# Design review: a minibinder against a 4Fe-4S ferredoxin-type protein

The starting design was a 75-residue minibinder with three helices, modelled against a 4Fe-4S ferredoxin-type domain-containing protein from Alteromonadales.

Target sequence: MSVSITKDCIACFACKEVCPQKAISSGQSAFSVIAHRCNECSDNPNGPQCAHICPVETAIVDNKGQALNPLGSLTGLPQDLNVIALSN

Starting design: SNYEVAAKQRKALRAIRTQLKRVRGNKEDALRFLDKMEEVADVAERSKEEPEAREFGRELRRFVRENRREVERLP

Structure prediction before any mutation:
Amino acid sequence: MSVSITKDCIACFACKEVCPQKAISSGQSAFSVIAHRCNECSDNPNGPQCAHICPVETAIVDNKGQALNPLGSLTGLPQDLNVIALSN
Amino acid sequence: SNYEVAAKQRKALRAIRTQLKRVRGNKEDALRFLDKMEEVADVAERSKEEPEAREFGRELRRFVRENRREVERLP
């Protein structure tokens, strides 16, 4: 089983650079995971390195399709109008 | 192709700039966002295989440096 990269990826290359199994392939439109190389970072005590570095909260999902970085989880940066409403 | 990658990198930098504007109303959130962007820039600049990633990382670090000074002045 492996993680997957969604269309929300911004092609910043960070996840590809940190993957210890080199399981991430860069393509013309989006990055993808080479499933047989991915071990879901099961041997890393800090967990999935790609999710750790990825700046886009919904770009990387687990084997069940659930975002490893749900909205607001990485930096407390909601993707909604609540943050902007304070400046209105 | 290289042209399509470069265009996607420019779009990515625009999206990052827009995100910062959305969160600058909270100094701590803005600083945390910039810290994450600096970490991304560090990783991208170290790319062995992709010159475009290294260039993106340098551009992103410049963005972070320029904006951190402004954000640190926020009340």
């Amino acid at each position: 089983m492996s993680v997957s990269i969604t269309k929300d990826c911004i092609a910043c290359f960070a996840c590809k650079e940190v993957c210890p199994q080199k399981a991430i392939s860069s393509g013309q439109s989006a990055f993808s995971v080479i499933a047989h190389r991915c071990n879901e970072c099961s041997d890393n005590p800090n967990g999935p390195q790609c999710a750790h570095i990825c700046p886009v909260e919904t770009a990387i999902v687990d084997n069940k399709g659930q975002a490893l970085n749900p909205l607001g989880s990485l930096t407390g940066l909601p993707q909604d109008l609540n943050v902007i409403a304070l400046s209105n | 192709s290289n042209y399509e990658v470069a265009a996607k990198q420019r779009k990515a930098l625009r999206a990052i700039r827009t995100q910062l504007k959305r969160v600058r109303g909270n100094k701590e959130d803005a600083l945390r966002f910039l810290d994450k962007m600096e970490e991304v820039a560090d990783v991208a600049e170290r790319s062995k295989e992709e010159p475009e990633a290294r260039e993106f990382g340098r551009e992103l670090r410049r963005f972070v440096r320029e904006n951190r000074r402004e954000v640190e002045r926020l009340p």

The binder's first helix lay against target Ile10, Ala11 and Leu77. Its second placed Val40 on target Pro55 and Val43 among target Ala14, Glu17, Val18 and Ile53. The following loop met target Phe13, Lys16 and Glu17, and the third helix covered target Cys12 and Phe13.

All structures and binding effects here were computed, and none has been tested experimentally. Each step mutated the parent sequence, meaning the best binder up to that point.

## 1. Val40 to Lys, Ala53 to Ile

The pair underperformed badly in silico. Val40 in the second helix had rested on target Pro55, and Ala53 in the third on target Phe13. The mutant could not be placed reliably, so its contacts were unknown. A charge or extra bulk at these nonpolar sites may have been responsible.

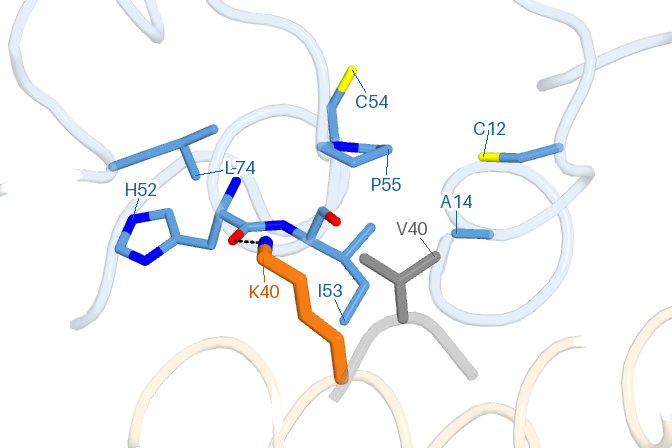
Val40 to Lys near target Ile53 and Pro55, with the old side chain gray, the new one orange and target residues blue. These views use one predicted model apiece and draw its polar contacts as dashes; the text goes by what most predictions agree on, which may be fewer bonds.

## 2. Gln9 to Tyr, Arg22 to Val, Glu50 to Trp

Predicted affinity was essentially unchanged. In the first helix, Tyr9 found no steady partner, while Val22 traded a glancing contact with target Gln79 for packing on Ala85. In the loop, Trp50 kept the contact with target Phe13 and added Lys16. The extra packing brought no net benefit, and the parent sequence stayed.

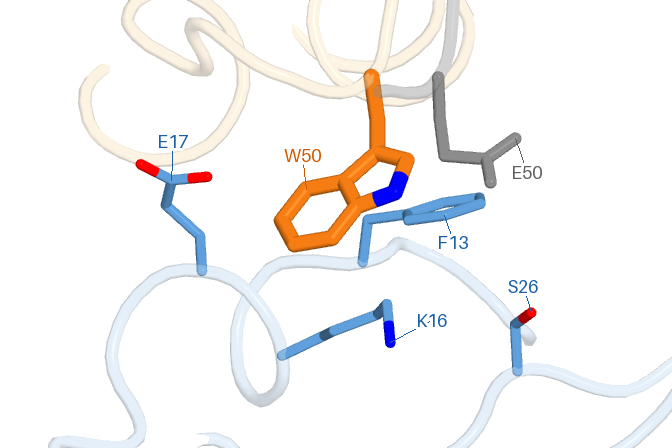
Glu50 to Trp beside target Phe13 and Lys16.

## 3. Arg46 to Tyr

The predicted effect was neutral, and the mutation was not kept. Neither side chain at this second-helix position made lasting contact with the target, which probably explains the indifference.

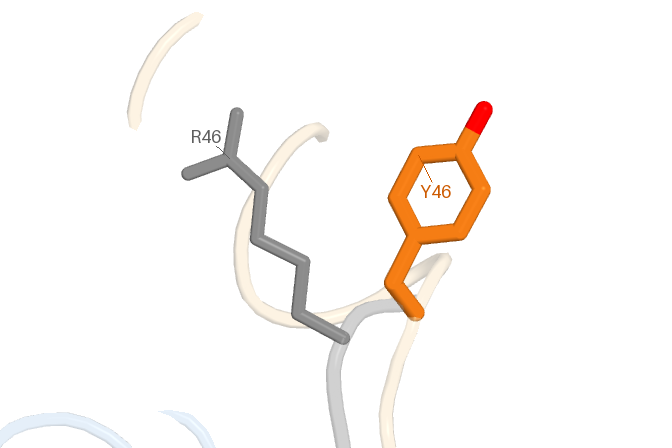
Arg46 to Tyr, with no target residue close enough to draw.

## 4. Asp29 to Ala

The modelled interaction became much stronger, and this design became the parent sequence. Asp29, early in the second helix, had only grazed target Thr75, Gly76 and Leu77, whereas alanine packed on Thr75 and Leu77. The binder shifted, bringing Asn26 onto target Leu77 as Val23 left it, and Glu52 onto target Phe13. A methyl group probably suited this uncharged loop better than a carboxylate, which is costly to strip of water.

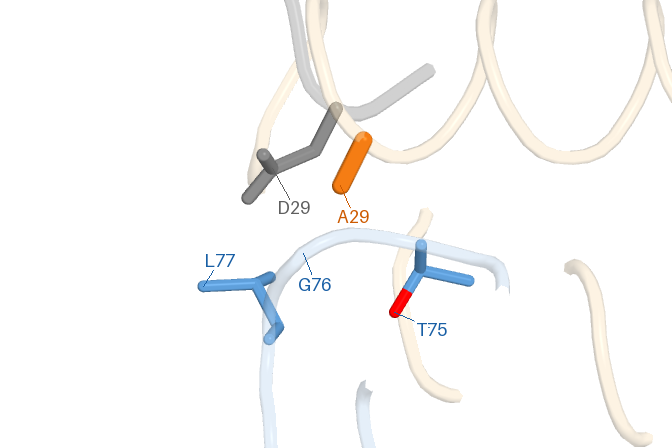
Asp29 to Ala beside target Thr75, Gly76 and Leu77.

## 5. Ala29 to Ile

This variant was predicted to bind worse and was dropped. Despite its size, isoleucine only brushed target Thr75 and Leu77. The binder moved, gaining first-helix contacts around target Ile10 and Ala11, but Ile16, Asn26 and Lys36 came off target Ile10, Leu77 and Leu74, respectively. The branched side chain seemed too bulky for a close approach.

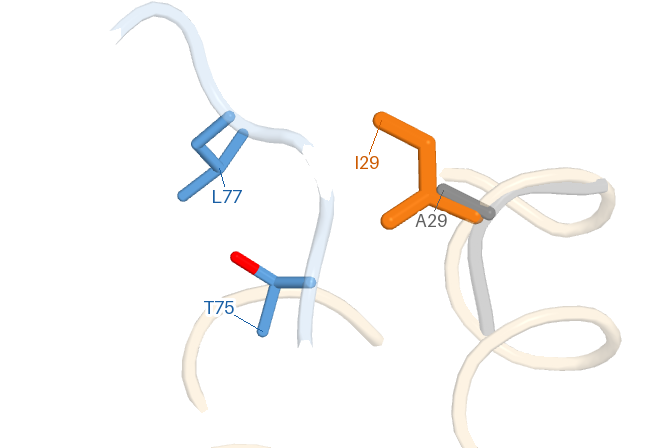
Ala29 to Ile near target Thr75 and Leu77, with the old binder laid onto the new pose.

## 6. Ala44 to Tyr

Predicted affinity decreased, so Ala44 stayed. From the second helix, alanine had scarcely reached target Cys12, while tyrosine packed on Cys12 and Phe13 and hydrogen-bonded to the Cys12 backbone. The first helix gained contacts too, but Glu39 left target Ile53, Val40 left target Pro55, and Ser47 lost its hydrogen bond to target Glu17. The ring apparently made its contacts at its neighbours' expense.

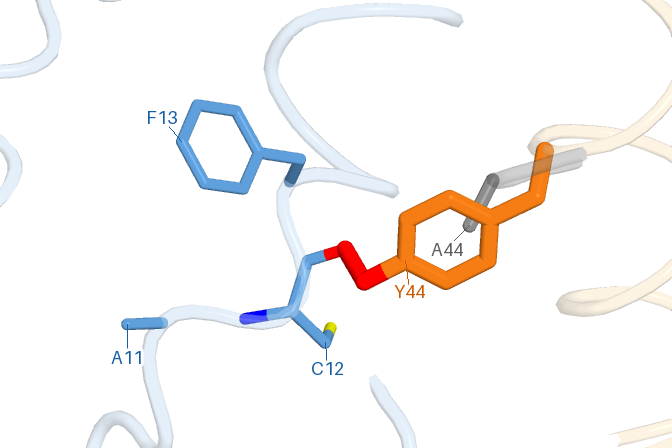
Ala44 to Tyr beside target Cys12 and Phe13.

## 7. Lys21 to Arg, Glu55 to Arg, Phe56 to Met

Together these outperformed the parent sequence in silico, and all three were carried forward. Positions 21 and 55 had no steady target contact before or after. In the third helix, Met56 packed on target Cys12 as phenylalanine had.

Elsewhere, Glu50 formed a salt bridge with target Lys16, Val23 regained target Leu77 and Lys36 reached target Pro55, while Phe33 left target Leu74. Flexible methionine may have eased the fit, but no mutation was tested alone.

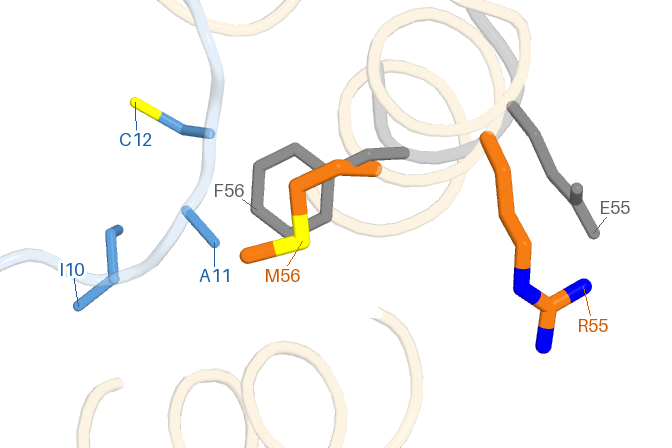
Phe56 to Met and Glu55 to Arg, with target Ile10, Ala11 and Cys12.

## 8. Lys8 to Arg, Val40 to Lys, Glu52 to Asp

The predicted effect was strongly negative, and no trustworthy pose emerged. In the parent sequence, Lys8 had touched target Ala11 and the Ser29 backbone, Glu52 had lain on target Phe13, and Val40 had sat among target Cys12, Ile53 and Pro55. Lys40 was shared with step 1, making a charge in that nonpolar patch the likeliest cause, although it was never isolated.

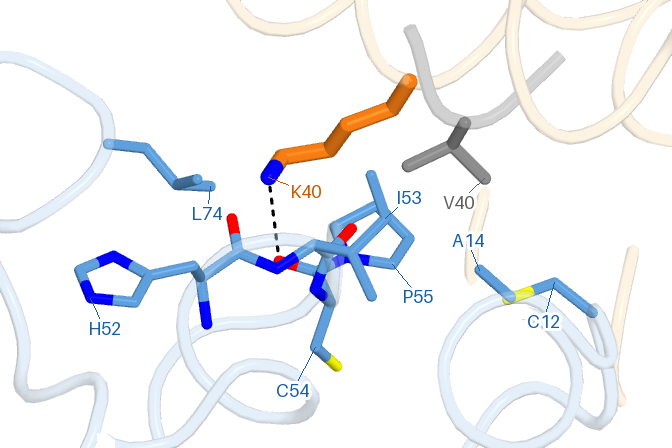
Val40 to Lys among target Cys12, Ile53 and Pro55.

## 9. Ala29 to Arg, Ala53 to Tyr

This design was predicted to bind far worse and was discarded. Arg29 hydrogen-bonded to the backbone of target Gly76 and Leu77 and packed as far along as Pro78, while Tyr53 stayed on target Phe13. The binder shifted, separating Asn26 from target Leu77, Arg32 from the target's Thr75 backbone, and Glu39 from target Ile53. Either enlargement could have displaced it.

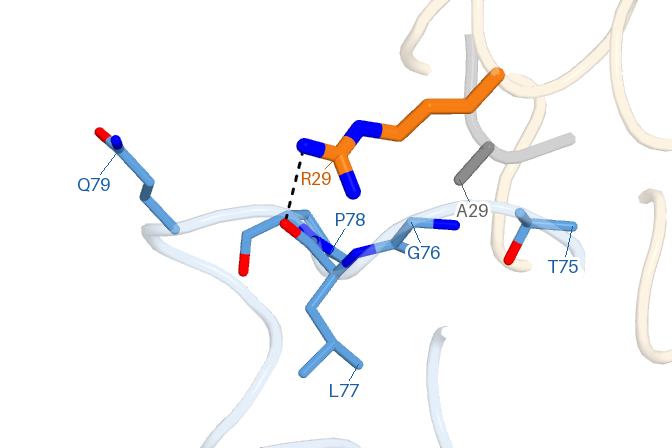
Ala29 to Arg along target Gly76, Leu77 and Pro78.

## 10. Ser1 to Gly, Ser47 to Met, Glu50 to Arg

The modelled interaction weakened sharply. Position 1 remained clear of the target. Met47 spread over target Phe13, Lys16 and Glu17 but gave up serine's hydrogen bond to Glu17. Arg50 hydrogen-bonded to target Ser26 but forfeited the salt bridge with Lys16. Losing both of the loop's original polar links plausibly outweighed the new contacts.

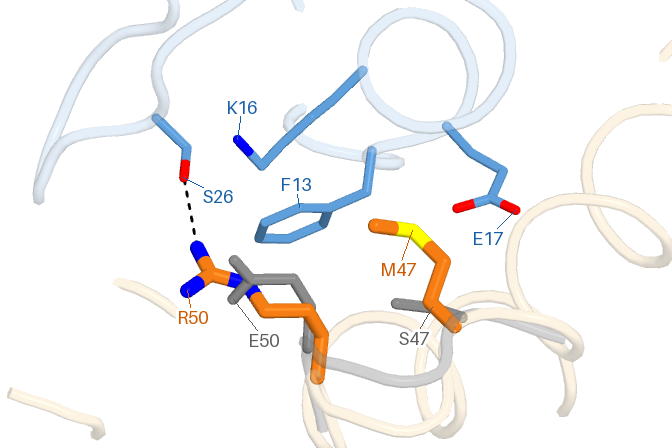
Glu50 to Arg and Ser47 to Met near target Phe13, Lys16, Glu17 and Ser26.

## 11. Ala29 to Ile, Ser47 to Ile, Glu50 to Tyr

Predicted affinity fell steeply. Ile47 packed on target Phe13 and Glu17, and Tyr50 on target Phe13 and Lys16, but the hydrogen bond and salt bridge both disappeared. Ile29 held only target Thr75, and Asn26 again left target Leu77. Ile29 had already been unfavourable alone, so the loop mutations could not take all the blame.

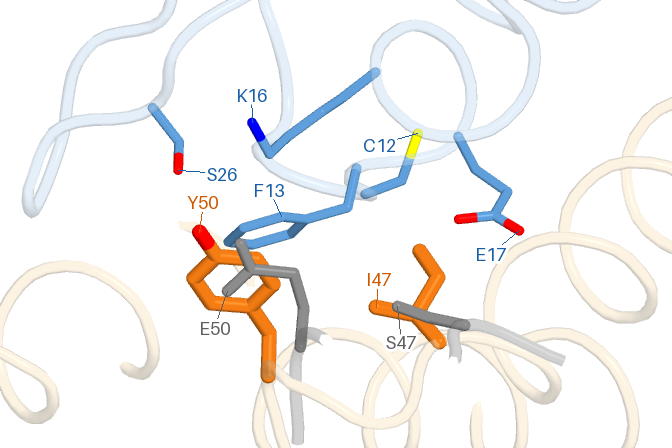
Glu50 to Tyr and Ser47 to Ile facing target Phe13, Lys16 and Glu17.

## 12. Glu4 to Gln, Val40 to Leu

In silico, this pair underperformed by a wide margin. Position 4 lost a faint contact with target Gln28 and Ser29. Leu40 touched target Ala14 and Pro55 but no longer Cys12 or Ile53. Lys8 also left target Ala11, and the Glu50 salt bridge broke. If position 40 was responsible, the site needed valine's compact shape as well as its hydrophobicity.

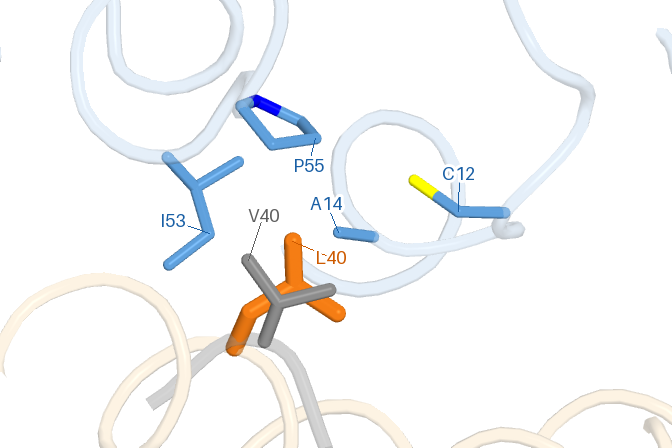
Val40 to Leu among target Cys12, Ala14, Ile53 and Pro55.

## 13. Ala53 to Tyr

Alone, this mutation had a large negative predicted effect. Tyrosine extended from target Phe13 to Cys12 and hydrogen-bonded to the backbone of Cys12 and Ala14. However, Glu39, Val40 and Val43 lost target Ile53, Cys12 and Ala14, respectively, and Glu49 came near the like-charged target Glu17. The ring probably crowded the second helix out of its seat, which may also help explain step 9.

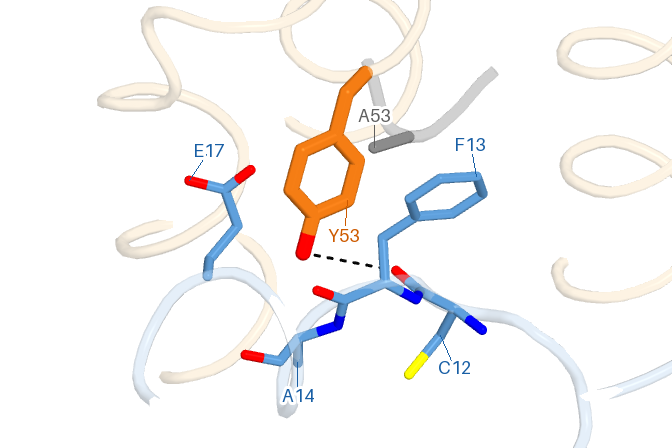
Ala53 to Tyr beside target Cys12, Phe13 and Ala14.

## 14. Ala12 to Phe, Glu52 to Met

The modelled interaction got weaker, and neither mutation was retained. In the first helix, Phe12 reached beyond target Ile10 to Pro55, Val56 and Val83, while Met52 lost glutamate's contact with target Phe13. The binder moved, taking Lys8 off target Ala11, Lys36 off target Pro55 and Val40 off target Cys12. The new packing apparently did not repay those losses.

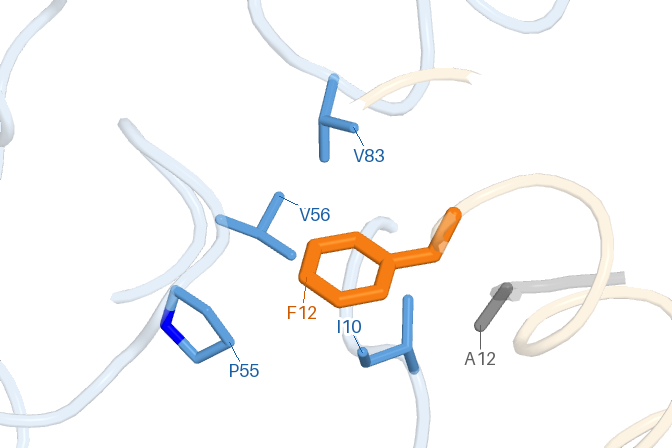
Ala12 to Phe with target Ile10, Pro55, Val56 and Val83.

## 15. Ala29 to Leu, Phe63 to Val

The variant was predicted to bind much worse. Leu29 still packed on target Thr75 and Leu77, but the binder shifted and Asn26 lost Leu77, as with every enlargement of Ala29. Position 63, in the third helix, had no steady target contact in either form. Shrinking it might have disturbed the binder's own packing, which the interface contacts could not reveal.

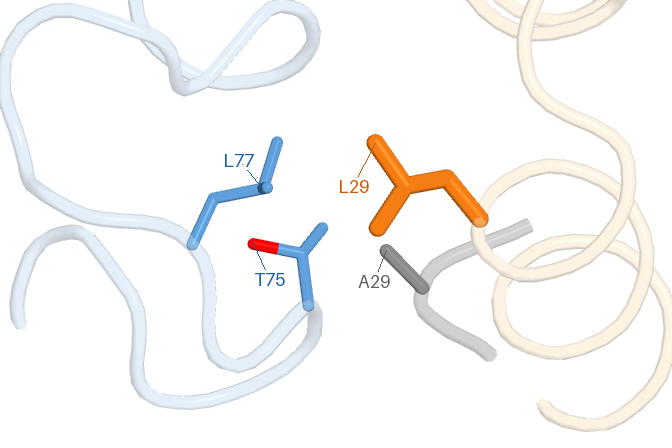
Ala29 to Leu against target Thr75 and Leu77.

## 16. Arg21 to Lys, Val43 to Ile, Ser47 to Leu

Predicted affinity declined, leaving the parent sequence in place. Position 21 stayed out of contact. Ile43 kept target Ala14 and Glu17 but exchanged Val18 for Ile53. Leu47 packed on target Phe13 and Glu17 without serine's hydrogen bond, a loss common to all three hydrophobic replacements there and a plausible contributor.

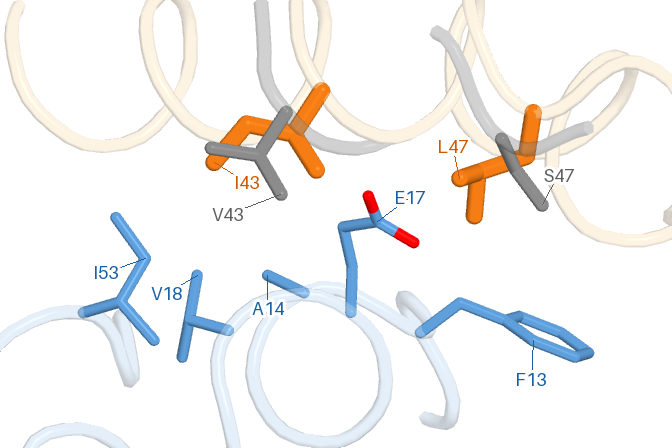
Val43 to Ile and Ser47 to Leu near target Phe13, Ala14, Glu17, Val18 and Ile53.

## 17. Ala44 to Thr, Leu60 to Ile

The predicted effect was positive, and both mutations entered the parent sequence. Where alanine had skimmed target Cys12, Thr44 packed on Phe13 and Ala14, although Val43 gave up Ala14. In the third helix, Ile60 remained as marginal to target Cys12 as leucine had been. Threonine may have filled a gap too small for tyrosine, but its contribution was not separated from that of Ile60.

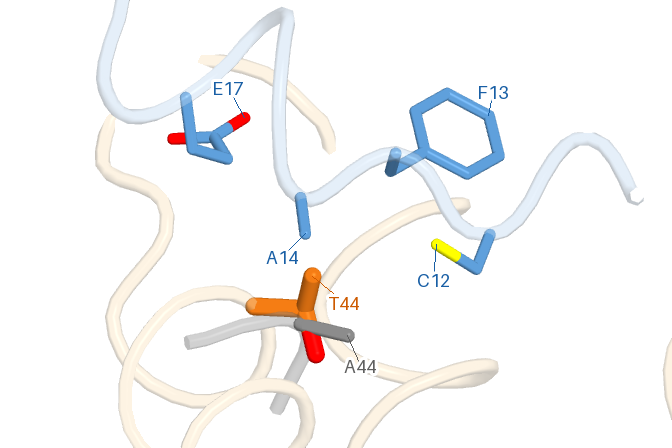
Ala44 to Thr beside target Phe13 and Ala14.

## 18. Ala53 to Gly

The modelled interaction was about as strong as before, and alanine stayed. Without the methyl group, contact with target Phe13 became slight. That packing apparently mattered less than keeping the position small.

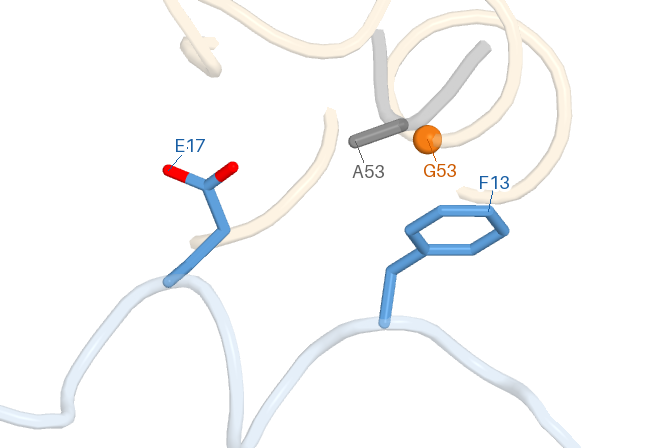
Ala53 to Gly near target Phe13 and Glu17.

## The final design and what this target wants

The best design came from step 17. It had a confidently modelled interface and was predicted to bind far better than the start. It carried Lys21 to Arg, Asp29 to Ala, Ala44 to Thr, Glu55 to Arg, Phe56 to Met and Leu60 to Ile.

Final design: SNYEVAAKQRKALRAIRTQLRRVRGNKEAALRFLDKMEEVADVTERSKEEPEARRMGREIRRFVRENRREVERLP

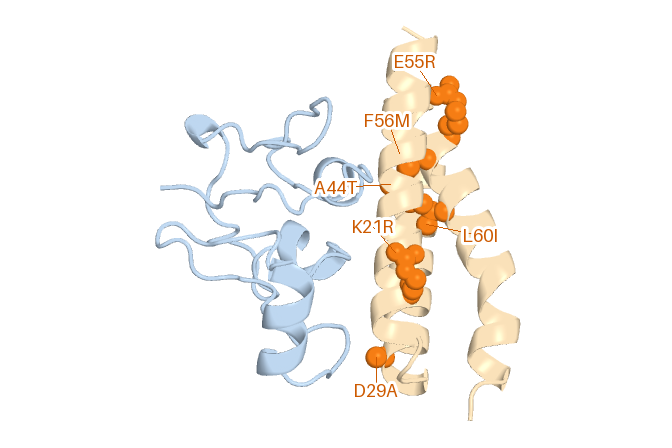
The final complex, with the target pale blue, the binder pale orange and side chains that differ from the start as orange spheres.

The predictions favoured compact side chains where the binder came closest to the target. The clearest case was Ala29 against target Thr75 and Leu77, the only mutation that raised predicted affinity alone. Val40 suited the patch formed by target Cys12, Ala14, Ile53 and Pro55, with Val43 alongside on target Glu17 and Val18. Near target Phe13, position 53 accepted alanine or glycine, and the best design carried threonine at 44.

Around these, the favoured design had nonpolar Ala15 and Ile16 on target Ile10, Met56 on target Cys12, and Lys8 and Lys36 hydrogen-bonded to the target's backbone. The predictions also favoured a polar loop, with Ser47 bonded to target Glu17 and Glu50 paired with target Lys16, though those positions were only changed in combinations.

The models argued against aspartate or bulky residues at 29, tyrosine at 44 or 53 and, less directly, lysine or leucine at 40 and hydrophobic residues at 47. Larger side chains often made new contacts while displacing existing ones, so the predictions favoured small adjustments that preserved the surrounding fit.